The target was a putative pterin-4-alpha-carbinolamine dehydratase from Micromonosporaceae: MRALFTSRTKHDYLSDALTLLHGWTRDGEQIRRTLVMDDTQHAALTERVKVVADALRLRPDISRRDTETRIRVGHGDGEPLTEGEVLLAARIEDAYRAVTAD

The starting binder was a nanobody (VHH): QWQLVESGGGLVQAGGSLRLSCTASGFTIDNYSMGWYRQTAGNEREWVAWILSESLPVYADSVKGRFTISRDNAKNTVYLQMNSLKPEDTAVYYCVARSFGPRGSDSNEYWGQGTPVTVSS

Computed backbone of the complex, before any changes:
Amino acid sequence: MRALFTSRTKHDYLSDALTLLHGWTRDGEQIRRTLVMDDTQHAALTERVKVVADALRLRPDISRRDTETRIRVGHGDGEPLTEGEVLLAARIEDAYRAVTAD
Amino acid sequence: QWQLVESGGGLVQAGGSLRLSCTASGFTIDNYSMGWYRQTAGNEREWVAWILSESLPVYADSVKGRFTISRDNAKNTVYLQMNSLKPEDTAVYYCVARSFGPRGSDSNEYWGQGTPVTVSS
């Protein structure tokens, strides 16, 4: 272990990051986001998210219902949310802004 | 061979400013979480700032409002703008990059060699 973080320091900044991820709801070991967007925006978002998720070796759950794109990040097996999963959520917000800027 | 190289440290008067840079070689920082830590003599390393994405910087309470972390992925570089410097900011500052393994857990941390900053009264 490269224990150059204290547990408090690592935990503190993840908590800060999560409070800044407006629109994401924490649900136990997962976080989720619901976005209203058209089919073209959904497809564009999904492509951008796939690139980031593959690079982070994560598999978010992205689904579509009517005008809603629903995203879940996290294990779902009781394991705590990881820093990489929080990073993915932040990158999804960047992608959402890029896709909806037009 | 990968490394992180910090620069921009030095001696500065209290109330002054410094901009630290951290350039990565041997890897790209695009999908790394990047941060700055500092260490004063006789103490543990202390977290200063962390940037998870270009729109999501986070800061230790002791530096909020005075320090700004940013990243420029095209230049493979992370910056720490330090304003309103105080003598208690005197430390060796380290750049850190974190890669992630499966499920986004910690895999490796890459550390720079440090750049000393001295803030005199």

The site was mostly helical. Target Tyr13, Ala17, Leu20, Leu87 and Ala90 offered a hydrophobic surface, bordered by charged residues including Lys10, Asp77, Glu83, Arg91, Asp94 and Arg97. Numbering is sequential along each chain and follows no antibody scheme. All structures and binding effects here came from computation, not measurement.

### Design 1: F100H

The CDR3 replacement F100H was predicted to leave binding about the same. Histidine lay against target Glu83, Gly84 and Leu87 just as phenylalanine had, suggesting that a smaller, more polar ring could cover that surface too. The starting design remained the running best.

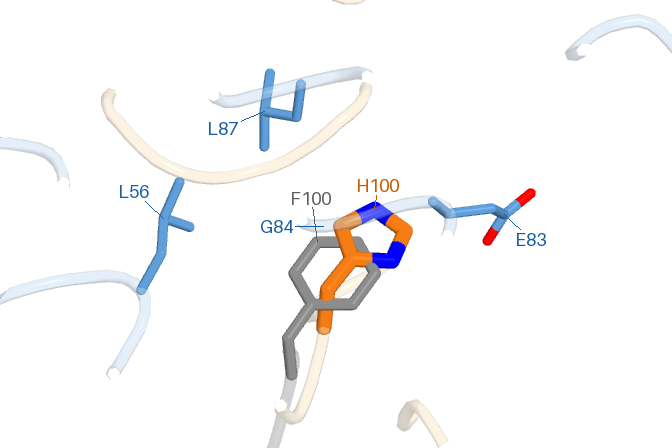
F100H beside target Leu56, Glu83, Gly84 and Leu87, with the old side chain in gray, the new one in orange and target residues in blue. Dashes in these pictures mark polar contacts in a single prediction; the description keeps to bonds found in a majority of the models.

### Design 2: Y32A and S33A

Together, Y32A and S33A in CDR1 were computed to be favorable. Binder Tyr32 had only grazed target Leu87, while Ser33 had hydrogen bonded to target Glu83. Both alanines made marginal contact with Leu87, and the hydrogen bond was gone. These contacts did not explain the gain, and neither replacement was tested alone. Both were carried forward in the new running best.

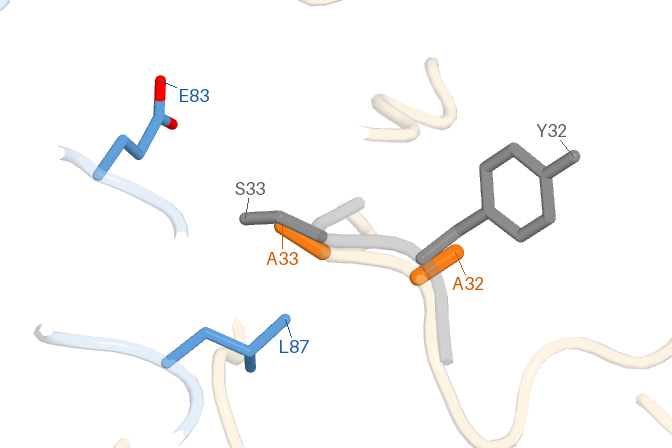
Y32A and S33A with target Glu83 and Leu87.

### Design 3: A33F and R103H

Combining A33F with R103H in CDR3 was predicted to diminish binding. Phe33 made fuller contact with target Leu87. However, Arg103 had packed against and hydrogen bonded to target His75, formed a salt bridge with Asp77 and bonded through its backbone to Thr82. His103 managed only a backbone hydrogen bond to target Arg57. A shorter, mostly neutral side chain probably could not stand in for arginine, although Phe33 may have shared the blame.

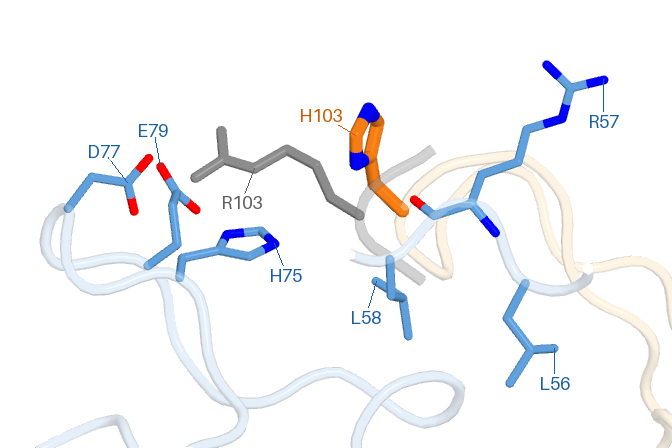
R103H near target Arg57, His75, Asp77 and Glu79.

### Design 4: S55Y and G104Y

The pair S55Y and G104Y was computed to be strongly unfavorable. No reliable pose emerged, leaving only the old contacts as clues. Ser55 in CDR2 had hydrogen bonded to target Asp94 through both side chain and backbone, and Gly104 in CDR3 had made backbone bonds to target Thr82 and Gly84. Either close approach may have lacked room for a tyrosine.

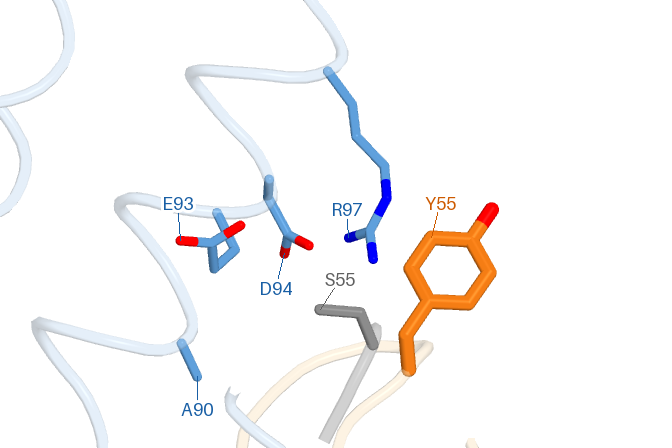
S55Y with target Ala90, Glu93, Asp94 and Arg97.

### Design 5: W50L

Predicted binding hardly moved with W50L in CDR2. Leucine rested against target Tyr13 as tryptophan had, so a smaller hydrophobic side chain seemed sufficient for that contact. The running best kept Trp50.

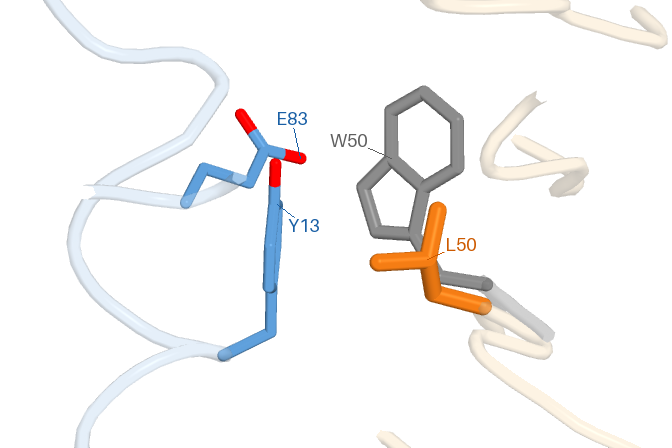
W50L beside target Tyr13 and Glu83.

### Design 6: V58Y and E109G

V58Y with E109G was computed to be roughly neutral. Val58 in CDR2 had touched target Tyr13, Asp16 and Ala17. Tyrosine exchanged the Asp16 contact for Leu20 and added a hydrogen bond to the Tyr13 backbone. Binder position 109 only skimmed the target around Phe5, before and after. The extra bond brought no evident net benefit, and neither replacement was kept.

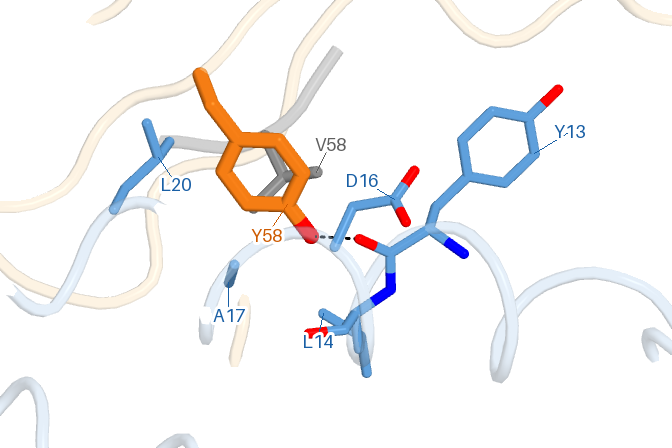
V58Y among target Tyr13, Asp16, Ala17 and Leu20.

### Design 7: R98S

The CDR3 replacement R98S was predicted to diminish binding. Arg98 had lain against target Glu83 and formed a salt bridge with it, whereas serine scarcely reached it. Some CDR2 contacts with target Ala90, Arg91 and Asp94 also disappeared. Arginine's pairing with Glu83 apparently outweighed any repulsion from nearby target Lys10.

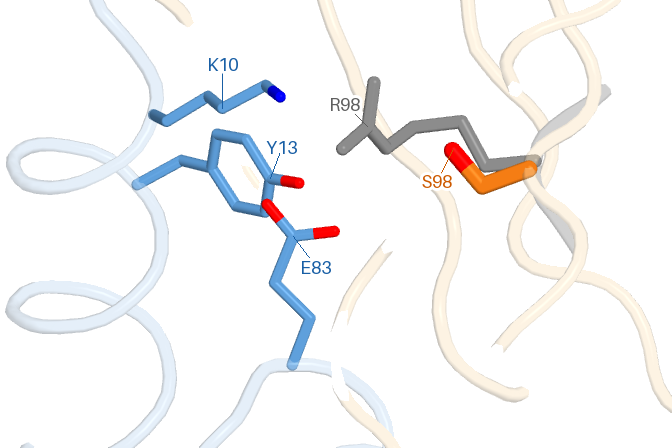
R98S with target Lys10, Tyr13 and Glu83.

### Design 8: S53M

S53M in CDR2 was computed to be unfavorable. Ser53 had nestled against target Ala90 and Arg91, hydrogen bonding to the Ala90 backbone. Methionine added contact with target Leu87 but gave up that bond. The pose shifted, and binder Glu54 and Ser55 lost their backbone bonds to target Asp94. The longer side chain probably displaced the loop from the helix.

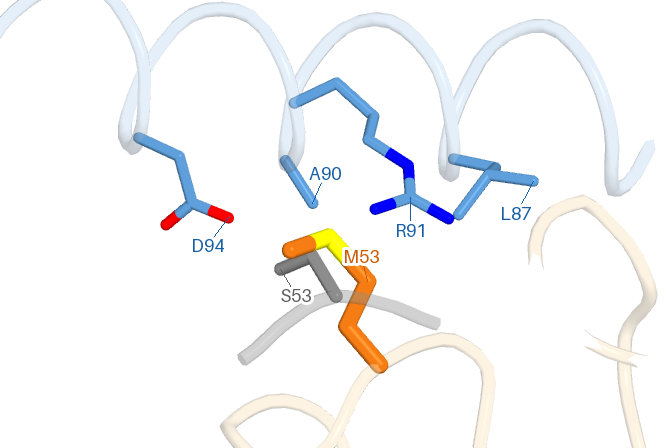
S53M beside target Leu87, Ala90, Arg91 and Asp94.

### Design 9: N31D and V58A

Making N31D and V58A together was predicted to diminish binding sharply. The binder could not be placed with confidence. Asn31 in CDR1 had touched target Leu56 and hydrogen bonded to target Arg91, while Val58 had covered target Tyr13, Asp16 and Ala17. A new charge beside a leucine could have been costly, as could reduced packing from alanine, but the two effects could not be separated.

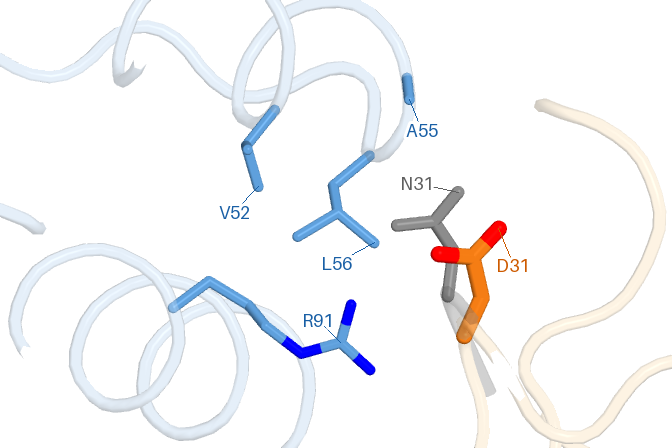
N31D near target Val52, Ala55, Leu56 and Arg91.

### Design 10: F100S

F100S was predicted to boost binding. Serine gave up the ring's packing against target Glu83, Gly84 and Leu87, and only brushed target Leu56 and Gly84. Meanwhile, binder Arg98 gained a hydrogen bond to the backbone of target His11 and no longer sat close to target Lys10. The benefit may therefore have come indirectly, through rearrangement of CDR3. This design became the running best.

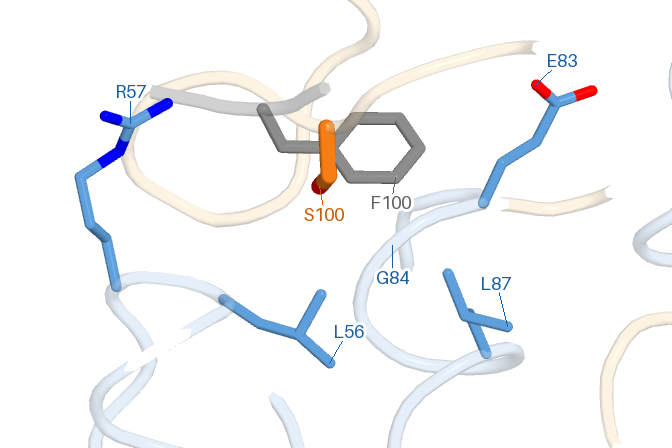
F100S with target Leu56, Glu83, Gly84 and Leu87.

### Design 11: E54R

The charge reversal E54R in CDR2 was computed to be highly unfavorable. Glu54 had sat near the like charge of target Asp94, so arginine might have seemed a natural partner. However, Glu54 had also bonded to Asp94 through its backbone, and the variant gave no dependable pose. Arginine may have disturbed that geometry or been repelled by target Arg91 and Arg97.

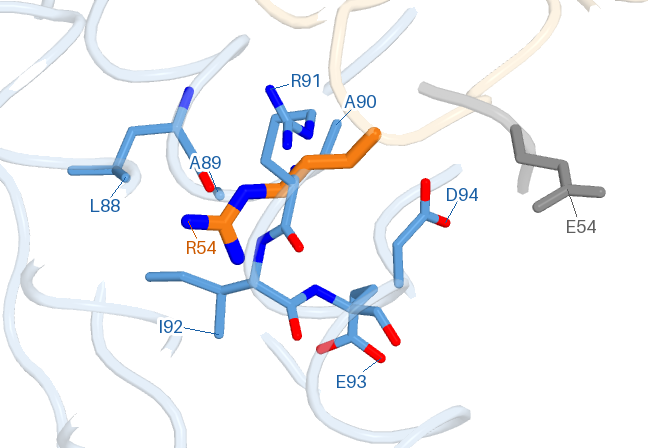
E54R laid onto the earlier design's pose, with target Ala90, Arg91, Glu93 and Asp94.

### Design 12: S55K and R103K

S55K plus R103K was predicted to diminish binding. Lys55 lost serine's hydrogen bonds to target Asp94 and brought a positive charge near target Arg97. Lys103 retained arginine's charge but lost its bonds to target His75 and Asp77. The pose also moved, taking binder Ala33 and Leu52 off target Tyr13. Either replacement could have been responsible, but in this pair charge alone did not preserve the Arg103 contacts.

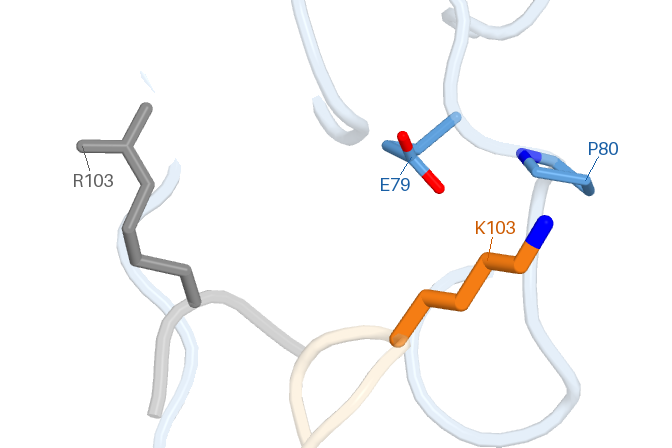
R103K near target Glu79 and Pro80, with the old binder laid onto the new pose.

### Design 13: S53Q

On its own, S53Q was computed to be strongly unfavorable. In the running best, Ser53 hydrogen bonded to both target Asp94 and the Ala90 backbone. With glutamine, no convincing complex was found. Since hydrophobic methionine and polar glutamine both fared worse than serine, size was the likeliest problem.

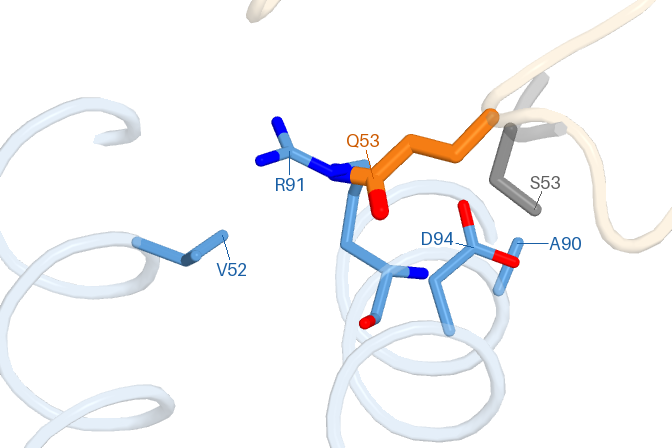
S53Q overlaid on the earlier design's pose, beside target Ala90, Arg91 and Asp94.

### Design 14: S53K and R103Q

Pairing S53K with R103Q was predicted to diminish binding greatly. The binder's placement became uncertain. Lysine put a long, positive side chain where Ser53 had fitted against target Arg91, and glutamine lacked the charge for Arg103's salt bridge to target Asp77. The result fitted a size limit at position 53, without isolating it.

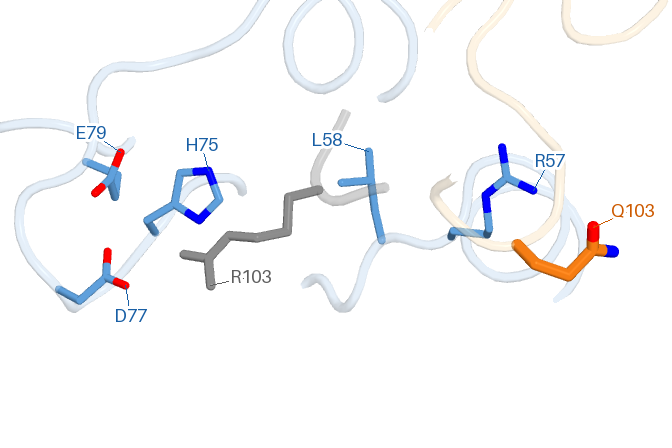
R103Q laid onto the earlier design's pose, near target His75, Asp77 and Glu79.

### Design 15: A32I

A32I made essentially no difference to computed binding. Ala32 had only grazed target Leu87, and isoleucine found no consistent partner, so the added bulk probably lay outside the interface. Alanine stayed in the running best.

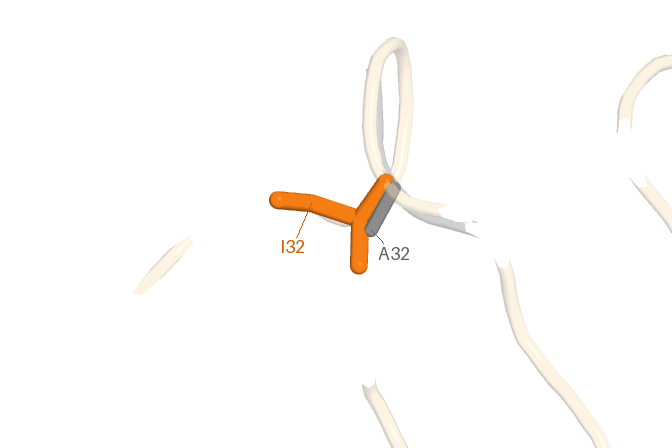
A32I, with no target residue close enough to be drawn.

### Design 16: E54R and R103M

E54R combined with R103M was computed to be very unfavorable. No trustworthy pose was obtained. Methionine offered much of arginine's length but could not reproduce its polar bonds to target His75 and Asp77. Because E54R alone had already caused a large predicted loss, this design said little about binder position 103.

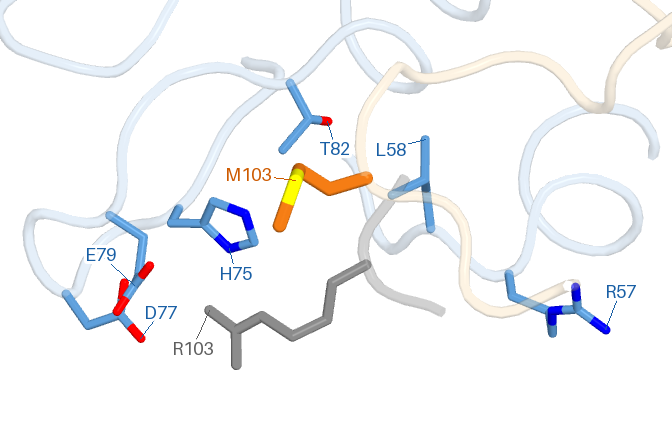
R103M placed on the earlier design's pose, with target His75, Asp77 and Thr82.

### Design 17: S55T and S107Y

The replacements S55T and S107Y were predicted to diminish binding severely. The model settled on no reliable arrangement. Threonine kept a hydroxyl, but its extra methyl may have crowded the spot where Ser55 met target Asp94 and Arg97. Ser107 in CDR3 had no stable target contact, though a tyrosine there could have clashed or reshaped the loop.

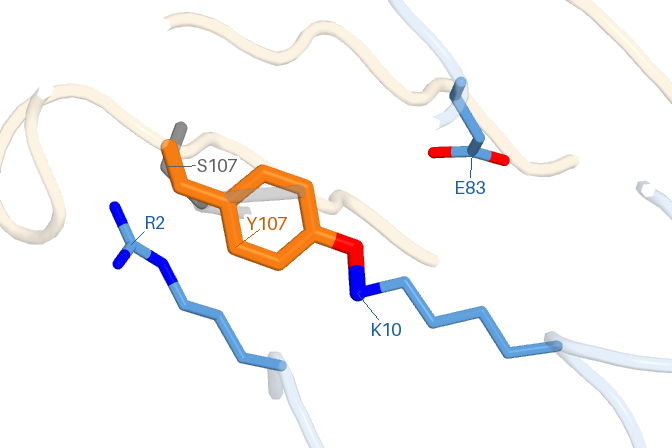
S107Y with target Arg2, Lys10 and Glu83.

### Design 18: D30S and S100F

D30S in CDR1, together with S100F, was predicted to boost binding greatly, and both were kept. Ser30 retained aspartate's backbone hydrogen bond to target Arg91. The restored Phe100 packed against target Tyr13, Glu83, Gly84 and Leu87, and its backbone bonded to target Arg57. Binder Asn31 traded its bond to Arg91 for one to the target Ala55 backbone, Ala32 gained a backbone bond to Arg91, and Ala33 settled against Leu87.

This sequence differed from design 2 only by D30S, so that replacement was computed to be favorable when Phe100 was present. Serine may have let CDR1 seat more closely. It was never tested alongside Ser100.

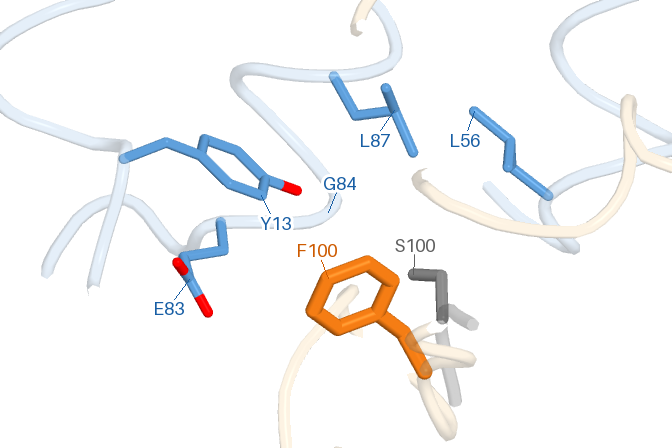
S100F among target Tyr13, Leu56, Glu83, Gly84 and Leu87.

### The overall best and its interface

Design 18, carrying D30S, Y32A and S33A, was the overall best and was predicted to bind far better than the start: QWQLVESGGGLVQAGGSLRLSCTASGFTISNAAMGWYRQTAGNEREWVAWILSESLPVYADSVKGRFTISRDNAKNTVYLQMNSLKPEDTAVYYCVARSFGPRGSDSNEYWGQGTPVTVSS

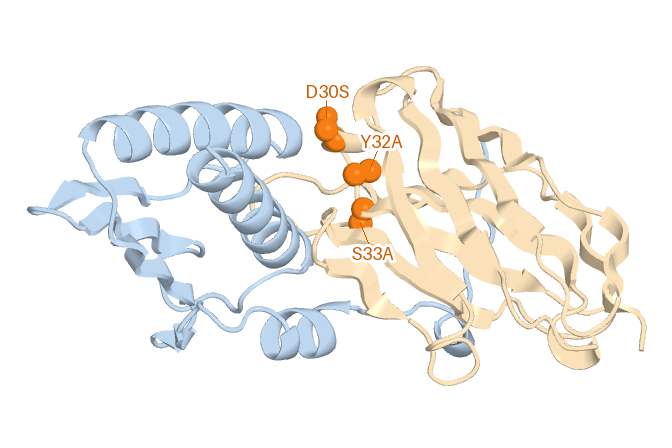
The whole final complex, with the target in pale blue, the binder in pale orange and side chains that differ from the start as orange spheres.

In CDR1, the predictions favored Ser30 over aspartate, and the Ala32 and Ala33 pair, with the loop backbone bonding to target Arg91. In CDR2, they favored small serines at 53 and 55 against target Ala90 and Asp94, with Glu54 retained between them. In CDR3, they favored Arg98 for target Glu83, Arg103 for target His75 and Asp77, and Gly104 beside target Thr82 and Gly84. The evidence for positions 55, 103 and 104 came only from paired replacements.

Binder Trp50, Leu52, Leu56 and Phe100 covered the hydrophobic surface around target Tyr13, Ala17 and Leu87. There was some latitude here: leucine was tolerated at 50 and histidine at 100, and Ser100 was preferred to phenylalanine while Asp30 was present.

The predictions argued most clearly against long side chains at binder position 53, arginine at 54 and loss of the Arg98 salt bridge. Overall, they favored compact residues where the loops met the target helix, and long arginines where CDR3 reached for acidic partners.